Interviewer: The target is beta-mannanase from Arcicella: MNVYIIVEMQETDTVFEKLNVEKISMDKFLTERKLSVNYDQEKILNSLYTELSRKKNDVLIRYYHDIDSLVNLSNKLKENNHRLHTVFIPSPQQLLIRKEEELEFTRKHANWASFSASQIEEGYQEWIKIYEKIKQELPKYAIEVKEV

The starting minibinder is: SASEEEKKRFQLRILLGIAKKLEKKAEKHENKEEIKKIFKEVYQLFSNGDIEEAIDEAITLLVEVKKILS

In silico complex, binder last:
């Protein structure tokens, strides 16, 4: 089975129209099962493997949350005889636009008063470090990494 | 430009980064098991599709962690 992954993309694009694949939204999959990527990794893999074993066609996974766990997921898919074919990632331009608009919005929102500007900036930098690490590691697991 | 939902997902990513920093500080804390239960809830919220509720609850839980660590 070939597995396709979409990582943190703004909108679903024409990838679904070009691929005869079934879609799994990882956010929905985890929520419905009350699973956390950081604490339930074995249960997630077993549940995902059970779901994939019932498929007759290739699968597209939409991945919106903790991208640090994506390397572990990719490795586990490979171990279970699923081929990670293509991973679609946001272009650098899309990431820059999101950073500039949303970081300013985050700082102005009243709910964030419990965090200092320094803590908010540190939070953003941790996210960026994780994203850059994943971009460096994905080619080890996927046949192709595509910017969209 | 980013949709309102995309802006809210970005806020969750910032909260994820804050959570990662706090979790690292908590590794050797005497109340680490209580803090670990809180982080499990926080990380489950990051997996939830209900973005607005997830942001508000994650902030509340992370403030609780900050109090325990102080």
């Amino acid at each position: 089975m070939n597995v396709y992954i979409i990582v943190e993309m703004q909108e679903t694009d024409t990838v679904f129209e070009k691929l005869n694949v079934e879609k799994i939204s990882m956010d929905k999959f985890l929520t419905e099962r009350k699973l956390s990527v950081n604490y339930d990794q074995e249960k997630i893999l077993n549940s995902l493997y059970t779901e994939l074993s019932r498929k007759k066609n290739d699968v597209l996974i939409r991945y919106y949350h903790d991208i640090d766990s994506l390397v572990n997921l990719s490795n586990k898919l490979k171990e279970n005889n699923h081929r990670l074919h293509t991973v679609f990632i946001p272009s650098p331009q899309q990431l820059l636009i999101r950073k500039e608009e949303e970081l300013e919005f985050t700082r102005k929102h009243a709910n964030w008063a419990s965090f200092s500007a320094s803590q908010i900036e540190e939070g953003y930098q941790e996210w960026i470090k994780i994203y850059e690490k994943i971009k460096q590691e994905l080619p080890k697991y996927a046949i192709e990494v595509k910017e969209v | 430009s980013a949709s309102e939902e995309e802006k809210k997902r970005f806020q969750l990513r910032i909260l994820l980064g804050i959570a990662k920093k706090l979790e690292k500080k908590a590794e050797k804390h005497e109340n680490k098991e209580e803090i670990k239960k809180i982080f499990k809830e926080v990380y489950q919220l990051f997996s939830n599709g209900d973005i607005e509720e997830a942001i508000d609850e994650a902030i509340t839980l992370l403030v609780e962690v900050k109090k325990i660590l102080s």

Designer: Every structure and binding effect here is a computed estimate, not a measurement.

Interviewer: What does E6→R + R13→V + E23→D in the binder do to affinity?

Designer: It leaves predicted affinity about the same. V13 loses arginine's salt bridge to target E8 but still touches target W127. R6 sits near the like-charged target R98, and D23 keeps the hydrogen bond to target Y39. The starting binder remains the parent sequence.

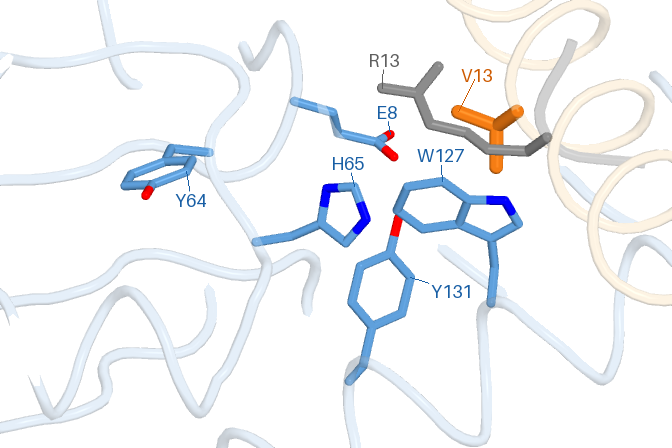
R13→V is shown with the old side chain gray, the new one orange, and target residues including E8 and W127 blue. Only one of the repeated predictions is pictured each time, with dashes for its possible hydrogen bonds; the text goes by what most predictions agree on, which may be fewer bonds.

Interviewer: Does R13→Y + L15→T strengthen the binder's hold?

Designer: No, predicted binding weakens. Y13 lies against target E8 without a charge to pair with it, and the small, polar T15 hardly reaches target W112, which leucine covers. Either mutation could be responsible.

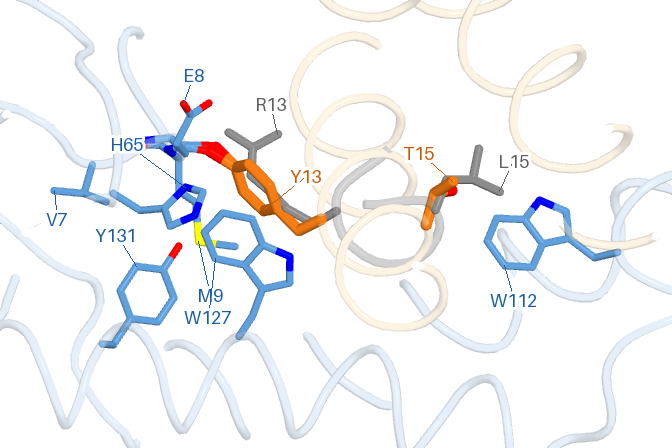
R13→Y + L15→T is shown with target E8, M9, W112 and W127.

Interviewer: Where does Q11→E + R13→K land relative to the parent sequence?

Designer: Below it, in the prediction. E11 gains a hydrogen bond to target W112 but brings negative charge near target E102. K13, although positive, loses the salt bridge to target E8. Both charge effects may contribute.

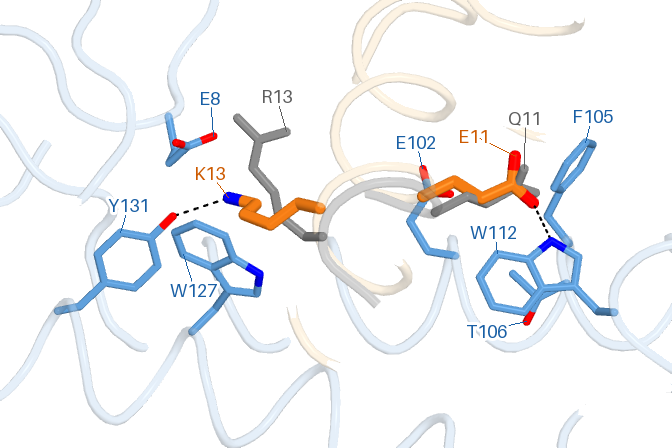
Q11→E + R13→K appears beside target E8, E102, W112 and W127.

Interviewer: What's the likely effect of E6→Q + K8→R + K36→E?

Designer: Likely no real change. Q6 keeps the contact with target Q10, R8 settles against target F105, and position 36 only grazes target Y39 with either charge.

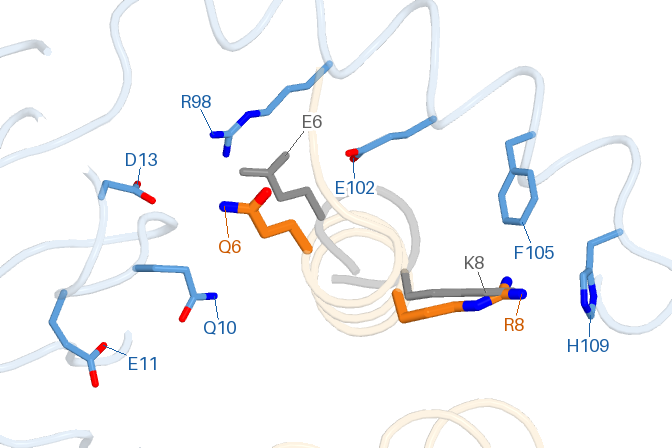
E6→Q + K8→R is shown with target Q10, F105 and H109.

Interviewer: True or false: L16→N + G17→K + K40→W costs some binding.

Designer: True, and the predicted loss is large. The binder cannot be placed confidently, so there are no new contacts to interpret. Lysine may crowd the spot where G17 approaches target G123, and tryptophan cannot reproduce K40's salt bridge to target D40.

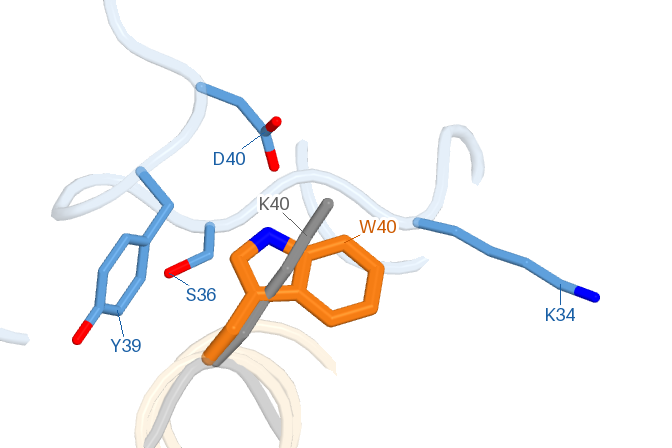
K40→W is laid onto the earlier design's pose, beside target Y39 and D40.

Interviewer: Does F10→Y + K36→L make a better or a worse binder?

Designer: Neither; it is predicted to stay comparable. The ring at position 10 stays against target E102 while trading target L103 and Y124 for R98. L36 makes no lasting contact.

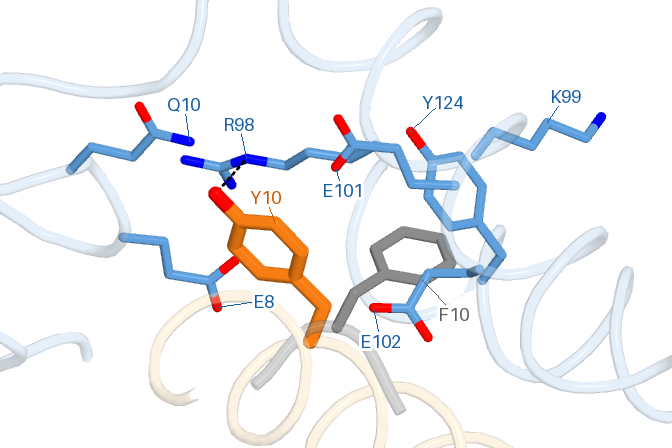
F10→Y is shown with target R98, E102 and Y124.

Interviewer: What does G17→I + Y43→F do to affinity?

Designer: It reduces predicted affinity. I17 reaches target G123, E126 and W127, but binder I14 and I18 lose contact with target I120 and Q119, respectively, suggesting that the bulk displaces its neighbours. F43 also loses tyrosine's contact with target Y39, so the cause is uncertain.

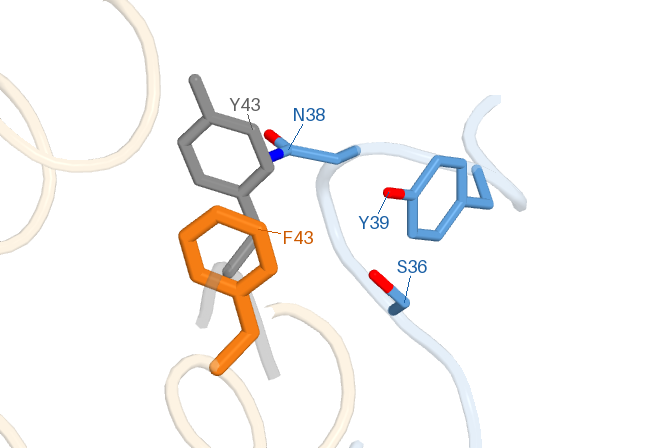
Y43→F appears beside target S36, N38 and Y39.

Interviewer: Does F10→W + K66→R strengthen the hold?

Designer: No, modelled binding stays roughly where it is. Like tyrosine, W10 shifts to target R98 while keeping E102. R66 preserves lysine's hydrogen bonds to the target's S114 backbone and Q119, so either long, basic side chain seems to fit.

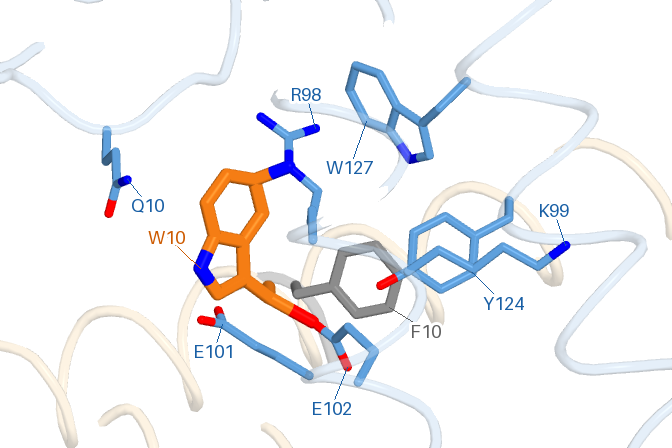
F10→W is shown with target R98, E102 and Y124.

Interviewer: Where does E4→L + K7→Y land against the parent sequence?

Designer: On par, as predicted. Both new side chains rest against target F105, and Y7 hydrogen-bonds to target E101, where the originals hardly engage. Losses elsewhere, including binder I14's contact with target Y124, may offset that.

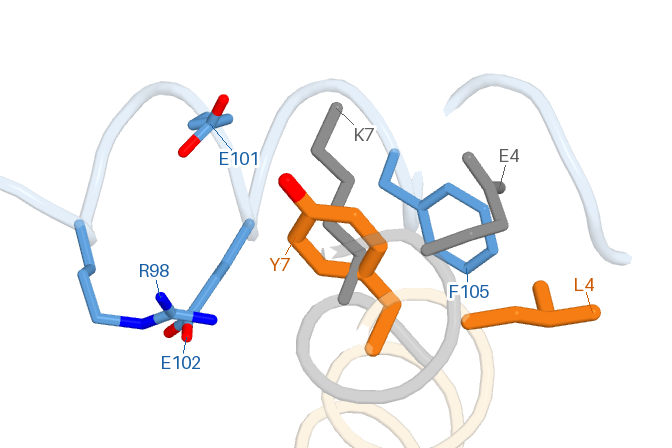
E4→L + K7→Y appears with target E101, E102 and F105.

Interviewer: What's the likely effect of R13→D + I14→V + S47→Y?

Designer: Little change is expected. Y47 reaches well beyond serine, touching target M26, D27, L30, V37 and Y63. But D13 puts an acid beside target E8, and the shorter V14 loses target G123 and Y124. Gains and losses may cancel.

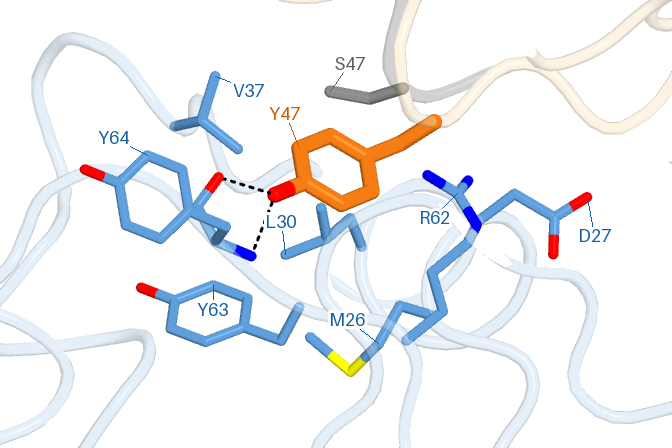
S47→Y is shown among target M26, D27, L30, V37 and Y63.

Interviewer: True or false: F10→M + I18→A + K66→M costs binding.

Designer: True; predicted binding falls sharply, and no reliable placement emerges. The mutations remove the ring against target L103 and Y124, shorten a side chain against target F115, and delete the amine that bonds to target S114 and Q119. Their effects cannot be separated.

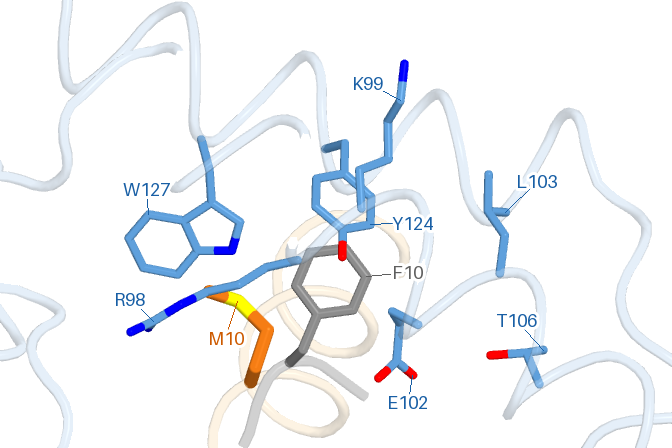
F10→M is shown with target E102, L103 and Y124.

Interviewer: Does L16→Y + S47→Y make a better or a worse binder?

Designer: A far better one, by prediction, and this design becomes the parent sequence. L16 has no steady partner, whereas Y16 hydrogen-bonds to target N38 and lies against target H65, W127 and I130. Y47 nestles among target M26, D27, L30 and V37 and hydrogen-bonds to the backbone of target Y63 and Y64. Tyrosine plausibly suits both sites because its ring covers nonpolar surface while its hydroxyl finds a polar partner.

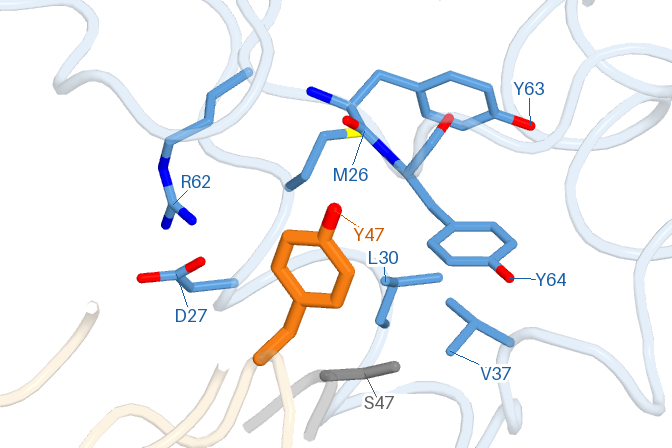
S47→Y appears with target M26, L30, V37, Y63 and Y64.

Interviewer: What does R13→F + Y16→S + I18→Y do to affinity?

Designer: It greatly reduces predicted affinity. S16 bonds to target W127 but gives up the ring's packing and the bond to target N38, while F13 loses the salt bridge to target E8. Y18's added hydrogen bond to target Q119 apparently cannot compensate.

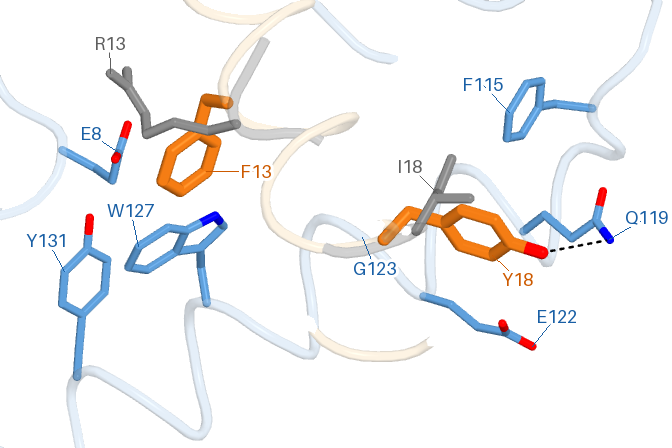
R13→F + I18→Y is shown with target E8, F115, Q119 and W127.

Interviewer: Does R9→A + Y16→R + Y47→F strengthen the hold?

Designer: No, modelled binding gets much weaker. F47 lacks the hydroxyl and loses the bonds to the target's Y63 and Y64 backbone. R16 abandons target N38 and pairs with target E8, while binder R13 loses that salt bridge. A9 scarcely reaches target Q10.

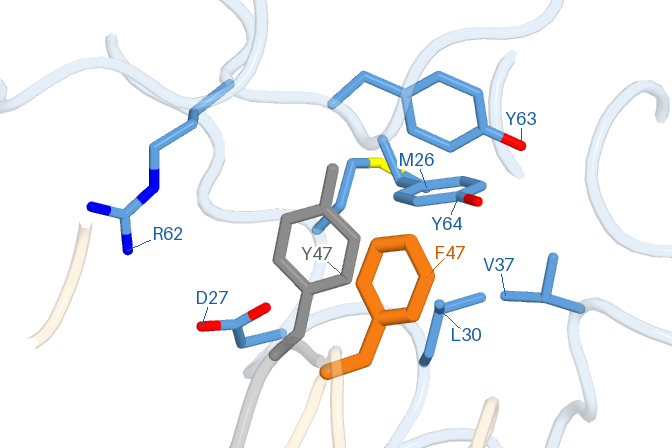
Y47→F appears beside target L30, V37, Y63 and Y64.

Interviewer: Where does R9→W + Q44→R land?

Designer: Level with the parent sequence, in the prediction. W9 trades target Q10 for M9 and removes a positive charge near target R62. R44 loses glutamine's bond to the backbone of target K34. These effects may be small or may balance.

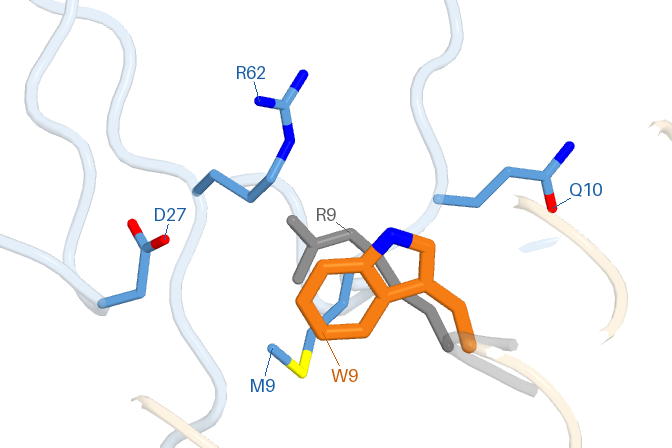
R9→W is shown with target M9, Q10, D27 and R62.

Interviewer: What's the likely effect of A2→P + K7→R + A58→T?

Designer: A gain in predicted binding, making this design the parent sequence. None of the replaced residues has a steady target contact. Now P2 rests on target L95 and R98, while R7 touches target F105 and forms a salt bridge with target E102, despite R98's nearby positive charge. T58 still has no partner, so the first two mutations are likelier contributors, though neither is isolated.

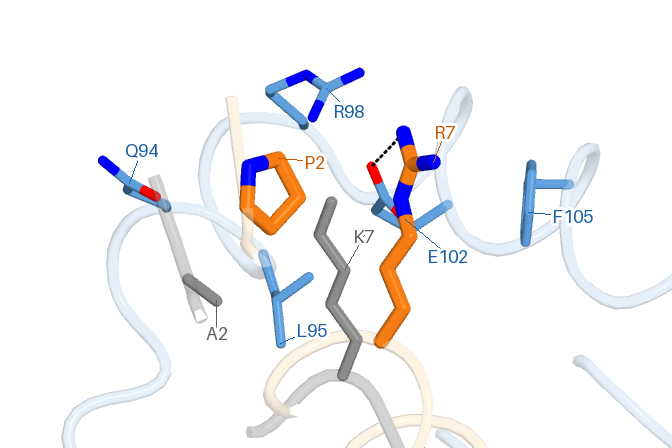
A2→P + K7→R appears beside target L95, R98, E102 and F105, with the old binder laid onto the new pose.

Interviewer: True or false: G49→K + L62→Y costs binding.

Designer: True, predicted binding drops. Local contacts explain little: position 49 only skims the target before and after, and Y62 meets target F115 as leucine does. Binder R9 loses a salt bridge to target E8, which may reflect a wider shift.

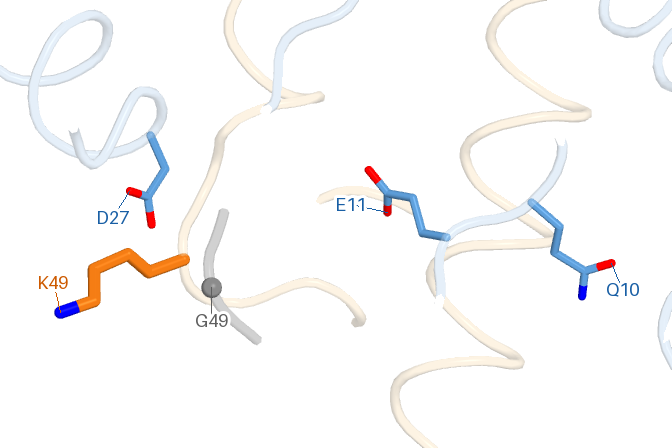
G49→K is shown with target Q10, E11 and D27.

Interviewer: Which design is best overall?

Designer: The one carrying A2→P + K7→R + L16→Y + S47→Y + A58→T. It is predicted to bind far better than the start, with a confidently modelled interface: SPSEEERKRFQLRILYGIAKKLEKKAEKHENKEEIKKIFKEVYQLFYNGDIEEAIDETITLLVEVKKILS

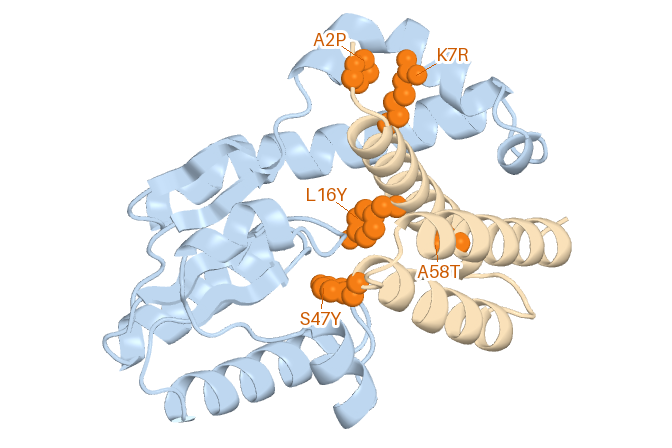
The final complex shows the target in pale blue, the binder in pale orange, and side chains changed from the start as orange spheres.

Interviewer: What does this target want from a binder?

Designer: The predictions favor tyrosines at binder positions 16 and 47 together, combining ring packing with hydrogen bonds to the target's N38 and Y64 backbone. They favor keeping nonpolar I14, L15, I18, I59 and L62 over the patch around target W112 and F115, an aromatic ring at 10, and lysine or arginine at 66. Binder P2 and R7 extend the interface toward target L95 and E102. Binder R13 pairs with target E8, although some designs hold level without it.

The cautions come from combined mutations, so they are tentative: avoid bulk at binder position 17, an acid at 11 near target E102, small side chains at 15 or 18, and replacing either of those tyrosines.